# Fitting a small helical binder to HigA

This site on the bacterial killer suppression protein HigA mixes nonpolar side chains with acidic groups and a cluster of arginines. A binder has to cover the greasy surfaces without stripping water from charges that it cannot pair. Every structure and binding outcome described here is computed rather than measured.

Target sequence: MDVNFKSKKLKKVCESMKELQKNFGRQCARKIARRLEVLVSADNLEHVPHTPPERCHQLTQDKDELFAVDVEKQWRIIFIPDHNPIPRKKDGGIDKEKITSIVITDICEDYHR

Starting binder, 63 residues: DIERIVKEAFERLYKKAKGNIKNVRILMLQLQATLMDQGISDEEIEEIAKIFEEEFKEYEEKQ

This is the structural model for those sequences.
């Protein structure tokens, strides 16, 4: 998929192994790089694994368009579909097979604490 | 020859990204993570990153 970043700061951090390590530590940085590669390599959002280690899933907040993949422990990459309009099935659920572009909005510890 | 290896890796990742140059940066991060797992030093990873950025710059200048 196409992977974009919500902010210039997040983009700068996620495009440099040195910056990733500085912000998240060596082990977490390596796993973030692997998760980002999984997102880039997937043809669409349906192909992002729902099983460990990724555990791709939709978050249950208002504005129910948020998704997460696990990095390690309680760390997650948070993203949204980068489509306007967002593709939906007849039942109103997001049509993940049609999602080919995403925006990373945050990399955080336990987004739903 | 590290420079040749990095240039060959860049071309391979560029094809994998189907010419989406911004995605090549992400793929190159994963390659660096793999090399770190294999015991490549942080100094060597930084050298690889510098060579990669030079190659990236050349592709941007073709636009």
């Amino acid at each position: 998929m196409d992977v974009n970043f919500k902010s210039k700061k997040l983009k700068k951090v996620c495009e440099s192994m040195k910056e990733l390590q500085k912000n998240f530590g060596r082990q977490c940085a390596r796993k973030i790089a692997r998760r980002l590669e999984v997102l880039v390599s997937a043809d669409n959002l349906e192909h992002v694994p729902h099983t460990p280690p990724e555990r791709c899933h939709q978050l249950t907040q208002d504005k129910d368009e948020l998704f997460a993949v696990d990095v390690e422990k309680q760390w997650r990459i948070i993203f949204i579909p980068d489509h306007n309009p967002i593709p939906r099935k007849k039942d109103g659920g997001i049509d993940k097979e049609k999602i080919t572009s995403i925006v990373i909005t945050d990399i955080c510890e336990d987004y739903h604490r | 020859d590290i420079e040749r290896i990095v240039k060959e890796a860049f071309e391979r990742l560029y094809k994998k990204a189907k010419g989406n140059i911004k995605n090549v940066r992400i793929l190159m991060l994963q390659l660096q993570a793999t090399l770190m797992d294999q015991g490549i030093s942080d100094e060597e990873i930084e050298e690889i990153a510098k060579i990669f950025e030079e190659e990236f710059k050349e592709y941007e200048e073709k636009q």

The binder meets HigA mainly through its second helix. Each design mutates the parent, meaning the best design so far, and its mutations are carried forward only if it improves on that parent. Mutated residues always belong to the binder, and target residues are marked as such.

## The middle of helix 2

The first design combines R25K, L29S and Q32N. In the parent, R25 rests against target E15, L29 against target E15, S16, M17 and L20, and Q32 against target M17. According to the prediction, these mutations make the binder far worse at holding the target. No reliable bound arrangement emerges. Losing leucine's broad nonpolar contact is a plausible cause, but the three effects cannot be separated.

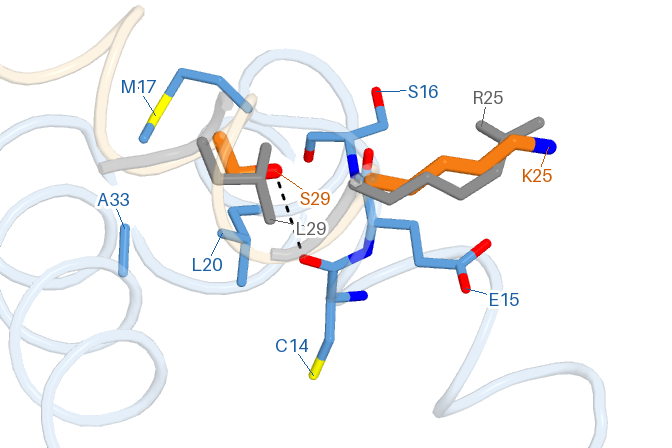
L29S and R25K near target E15, S16, M17 and L20, with old side chains gray, new ones orange and target residues blue. These views use one predicted model apiece and draw its polar contacts as dashes; a bond that most other predictions lack is treated as absent in the text.

Q30G removes a side chain that lies against target A33 and E37. The mutant should bind the target more avidly than the parent, and it becomes the new parent. G30 only grazes those residues, while binder N23 gains a hydrogen bond to target D2. Glycine usually destabilizes a helix, so the gain suggests that glutamine crowds this spot.

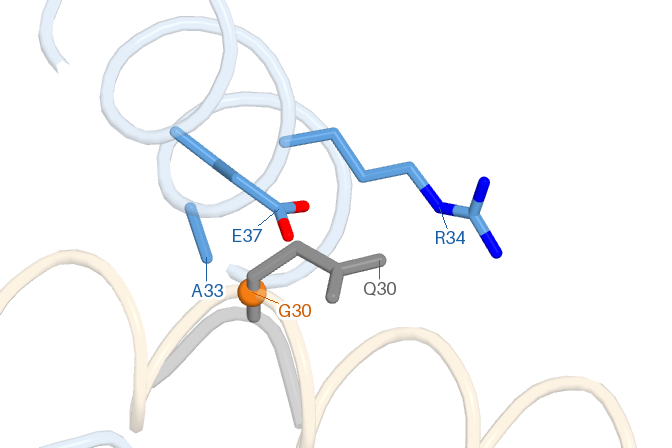
Q30G beside target A33, R34 and E37.

## Along helix 2 and its flanks

Next come K22I and T34R. In this parent K22 has no stable contact, and T34 just brushes target R34. With both mutations, the binder is predicted to bind more strongly, and both are kept. I22 nestles against target F5 and K11, while binder R34 lies along target R34 and forms a salt bridge with target E37. Added nonpolar packing and charge pairing could each contribute.

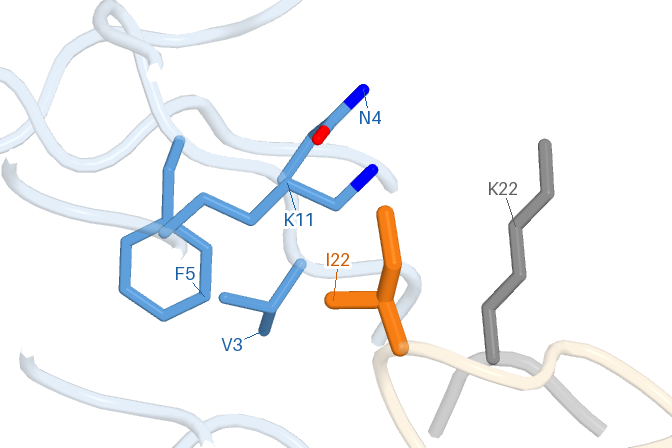
K22I among target V3, N4, F5 and K11.

N20H and R25Q alter a loop residue that skims target D2 and an arginine that hydrogen-bonds to the backbone of target E15. The prediction is that they make the binder worse at holding the target. H20 gains a hydrogen bond to target D2, but Q25 finds no lasting partner, a loss that may outweigh the gain.

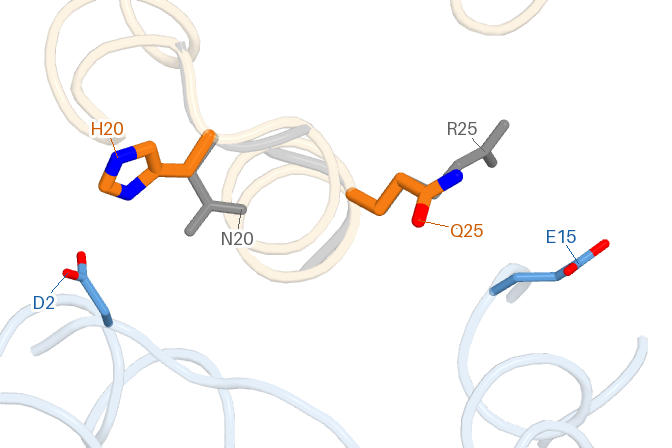
N20H and R25Q near target D2 and E15.

Another design joins L27I, M36L and E46K. L27 touches target V40, M36 spans target M17, R26 and R30, and E46 lightly meets target K18. This mutant should bind far less avidly than the parent. I27 keeps its contact, but L36 no longer reaches target R26 and K46 has no stable partner. Branched leucine may lack methionine's reach, and a lysine near target K18 may be repelled.

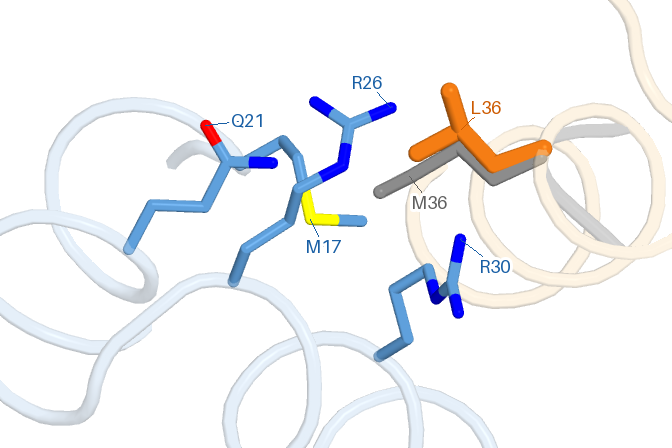
M36L beside target M17, Q21, R26 and R30.

M36L is then combined with L27V and R34L, altering the contact with target V40 and the salt bridge to target E37 as well. So mutated, the binder is expected to bind far less strongly. V27 still meets target V40, but L34 loses the bridge and L36 again misses target R26. Two large losses now involve M36L, which casts suspicion on it without isolating it.

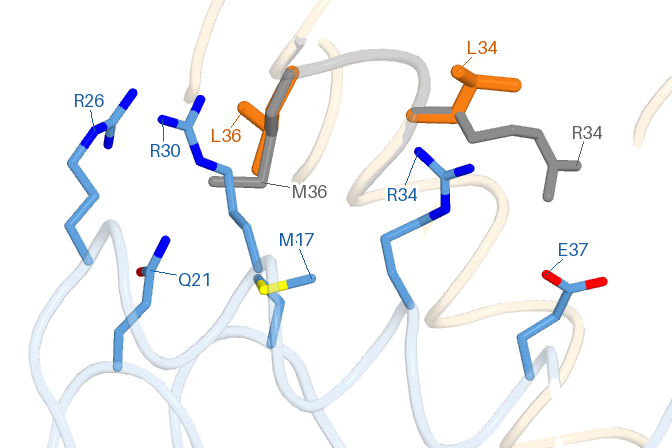
M36L and R34L near target M17, R26, R30, R34 and E37.

## The binder's N-terminus and the target's arginines

I2L changes a helix 1 residue that has no stable contact with HigA. According to the prediction, it leaves the binder about as good at holding the target, so the parent stays. L2 makes no lasting contact either, as one might expect of a conservative swap away from the interface.

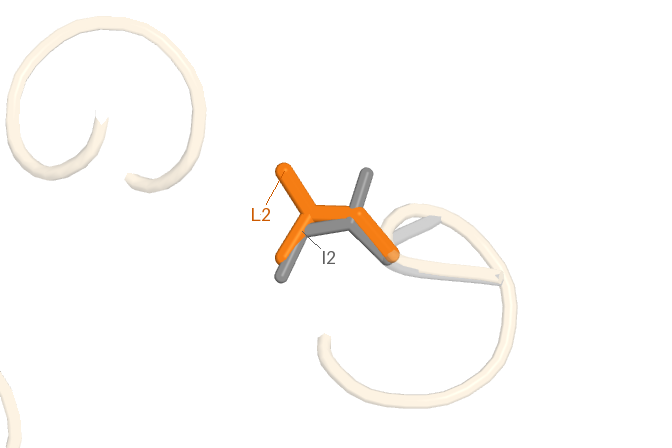
I2L, with no target residue close enough to draw.

L13I, D37E and E44D come together. Of the old residues, only D37 engages HigA, through salt bridges to target R30 and R34. The mutant should bind more avidly than the parent, and all three mutations are carried forward. Binder E37 keeps both bridges and also packs against target R30, while I13 and D44 stay out of contact. Glutamate's extra methylene is a likely contributor, though binder I22, N23 and R25 also gain contacts and the other mutations could act indirectly.

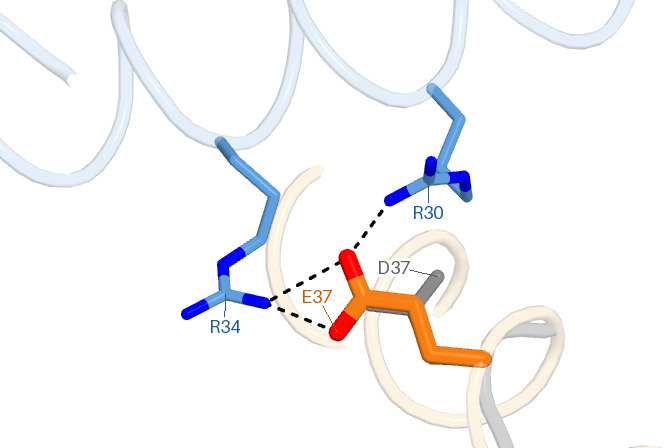
D37E facing target R30 and R34.

## Around target E15 and M17

R25N and R34W replace two arginines. R25 touches target E15 and bonds to its backbone, and binder R34 bridges to target E37 while lying close to the like charge of target R34. With these mutations, the binder is predicted to bind less strongly. N25 bonds to the backbone of target C14 and E15, but W34 hardly meets the target. The lost salt bridge, along with contacts lost by binder N20, I22 and N23, may outweigh any relief of repulsion.

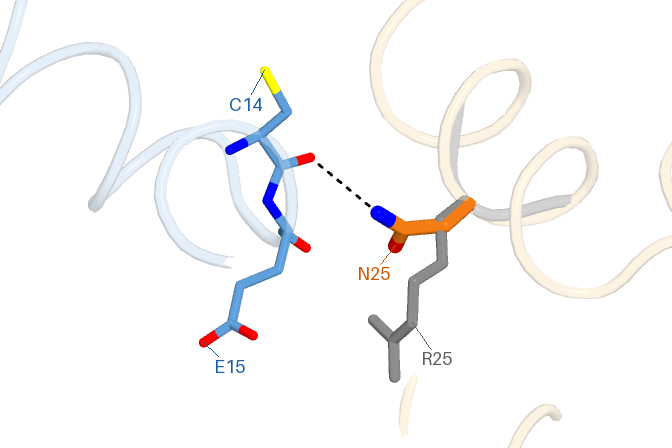
R25N beside target C14 and E15.

The next design carries L29F, M36Q and E46Q. L29 covers target S16, M17 and L20, M36 covers target M17, R26 and R30, and E46 pairs with target K18. The prediction makes this binder worse at holding the target. F29 picks up target C14 and E15 but leaves L20, Q36 retains only target R30, and Q46 loses the salt bridge. Poorer nonpolar fit and the missing charge could both matter.

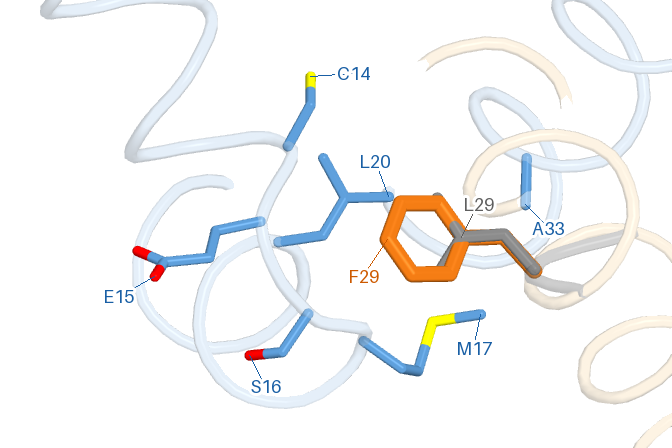
L29F near target C14, E15, S16, M17 and L20.

## Around the target's N-terminal strand

N20K and V24A change an asparagine that hydrogen-bonds to target D2 and a valine with no stable target contact. The mutant should bind less avidly than the parent. K20 forms a salt bridge with target D2, but binder I22 loses target N4, and binder N23 and R25 lose backbone hydrogen bonds to target M1 and E15. One new charge pair apparently cannot pay for disturbing its neighbors.

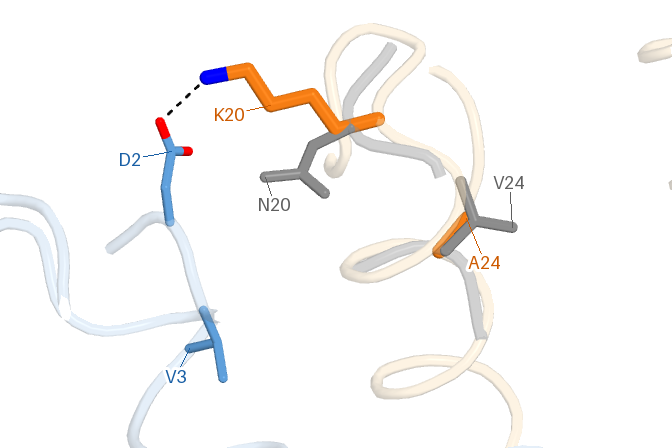
N20K and V24A near target D2 and V3.

D1S alters the binder's first residue, which has no lasting target contact, and K16Q alters a lysine that now only skims target S41. With both, the binder is expected to bind about as strongly, and the parent stays. S1 and Q16 remain just as peripheral, which probably explains the tolerance.

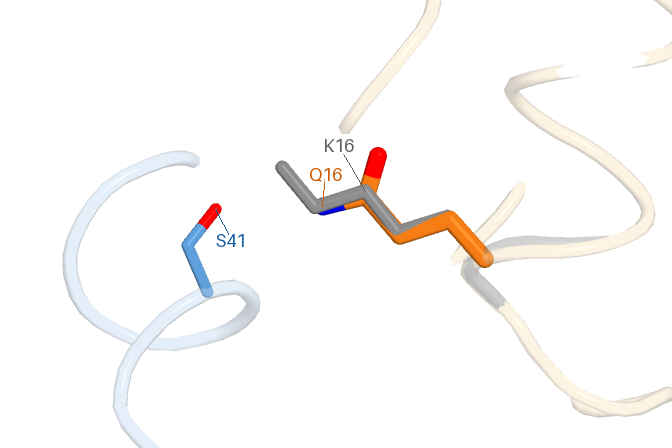
K16Q beside target S41.

I22K restores the starting lysine where isoleucine lies against target N4, F5 and K11. According to the prediction, this makes the binder worse at holding the target. K22 hydrogen-bonds to target N4 but gives up the packing. As a lone mutation, it shows that isoleucine is favored here in its own right, probably because it covers the ring of target F5.

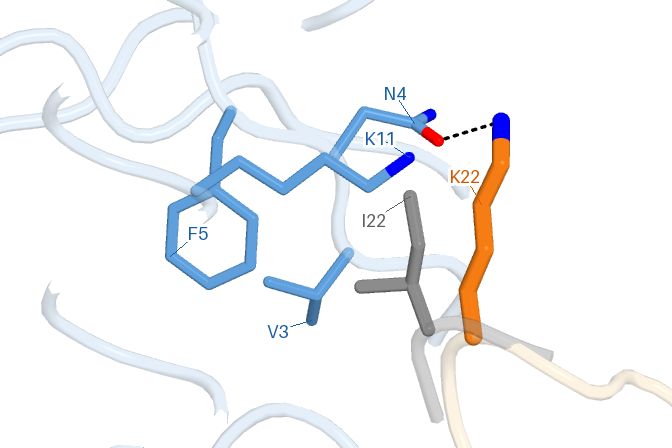
I22K among target V3, N4, F5 and K11.

## The contact face and its edges

A33L enlarges a side chain that sits against target R30 and R34. The mutant should bind far less avidly than the parent. L33 touches the same arginines, but binder L29 loses target L20 and binder Q32 loses target M17. The added bulk likely wedges the helix out of position, and a new salt bridge from binder R25 to target E15 does not compensate.

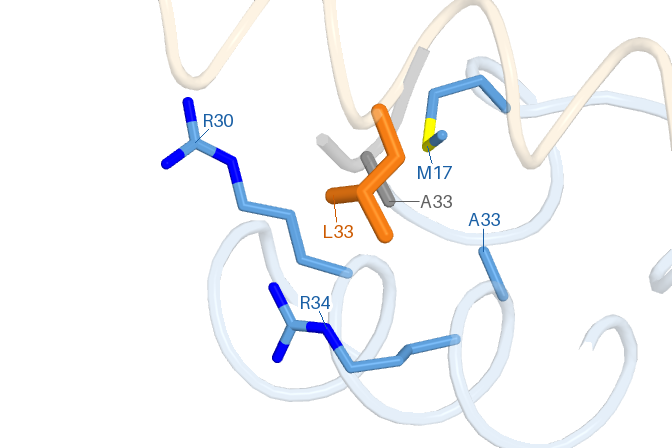
A33L near target M17, R30, A33 and R34.

I26L, R34H and E37W are made together. I26 sits among target V3, F5, L36 and V40, binder R34 bridges to target E37, and binder E37 bridges to target R30 and R34. So changed, the binder is predicted to bind less strongly. L26 keeps the same neighbors, H34 hydrogen-bonds to target R34 and E37, and W37 leans on target R30. The vanished salt bridges are the most visible explanation.

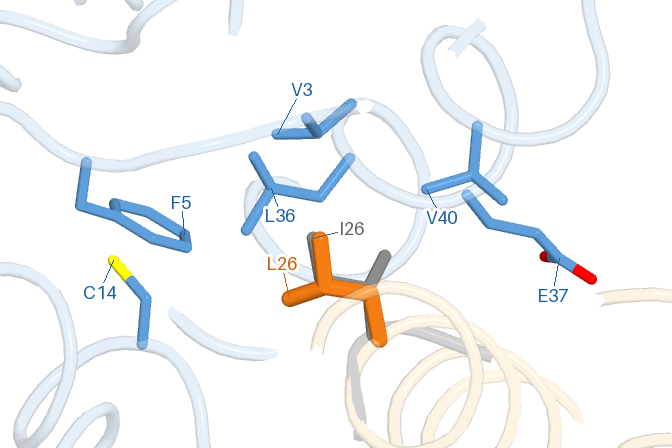
I26L among target V3, F5, L36 and V40.

K16Q returns alongside K50R. K16 makes only glancing contact with target S41, and K50, on helix 3, has no stable target partner. The prediction leaves this binder essentially no better or worse at holding the target, and neither mutation is kept. Q16 and R50 engage HigA no more than the lysines do, suggesting that these positions contribute little.

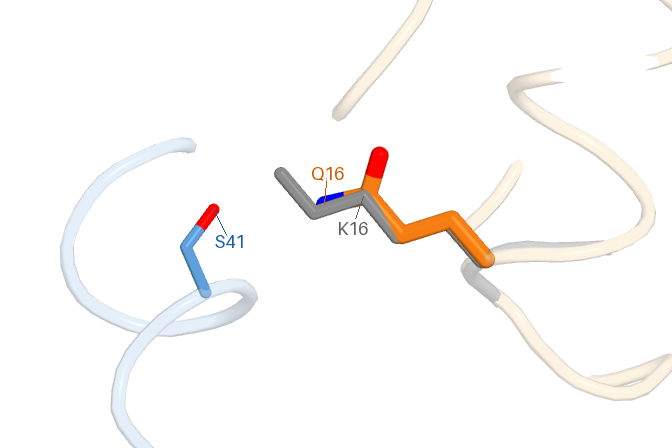
K16Q next to target S41.

I22V, R34N and E37Y alter the isoleucine against target N4, F5 and K11 and the two residues that bridge to target E37, R30 and R34. The mutant should bind less avidly than the parent. V22 no longer reaches target K11, N34 scarcely meets target R34, and Y37 rests on target R30 without a salt bridge. Reduced packing and lost charge pairing probably share the cost.

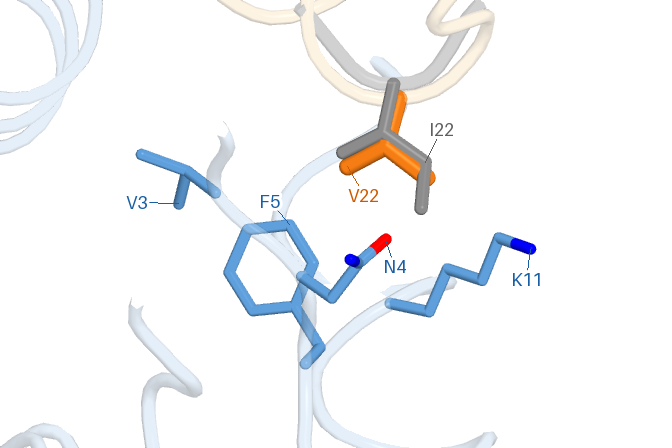
I22V among target V3, N4, F5 and K11.

## The whole interface

The best design overall carries L13I, K22I, Q30G, T34R, D37E and E44D. It is predicted to bind far better than the starting binder, and its interface is modelled with confidence.

Final sequence: DIERIVKEAFERIYKKAKGNIINVRILMLGLQARLMEQGISDEDIEEIAKIFEEEFKEYEEKQ

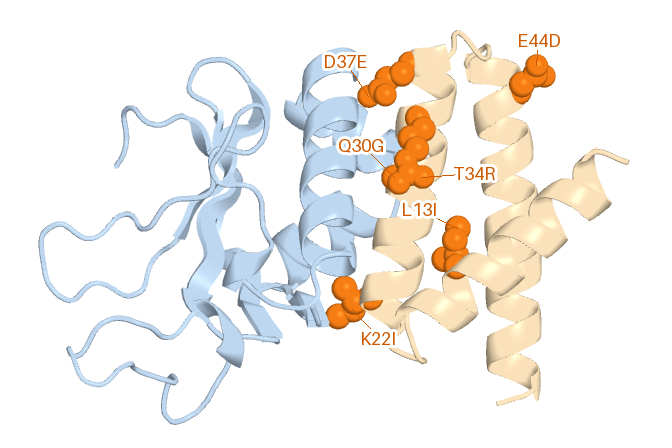
The final complex, with the target pale blue, the binder pale orange and side chains that differ from the start as orange spheres.

The predictions favor a helix with nonpolar side chains on either side of a low-profile center. Binder I22 covers target F5, I26 and L27 meet the patch around target V40, and L29 and M36 flank target M17. Of these, only position 22 is tested alone, but every design that replaces L29 or M36 fares worse. Between these contacts, small residues are preferred, with glycine over glutamine at binder position 30 and alanine over leucine at 33.

Around that packing, the predictions favor complementary charge. Binder E37 pairs with target R30 and R34, binder D42 with target R26, binder E46 with target K18, and binder R34 with target E37, although no design isolates any one of these pairs. Binder N20, N23 and R25 add hydrogen bonds to the target's N-terminal residues and the backbone of its E15, while the changes tried at binder positions 1, 2, 16 and 50 matter little.

The clearest things to avoid are bulk at position 33 and lysine at 22. The combined mutations also argue against polar replacements at 29 and 36, leucine at 36, and giving up the charges at 34, 37 and 46.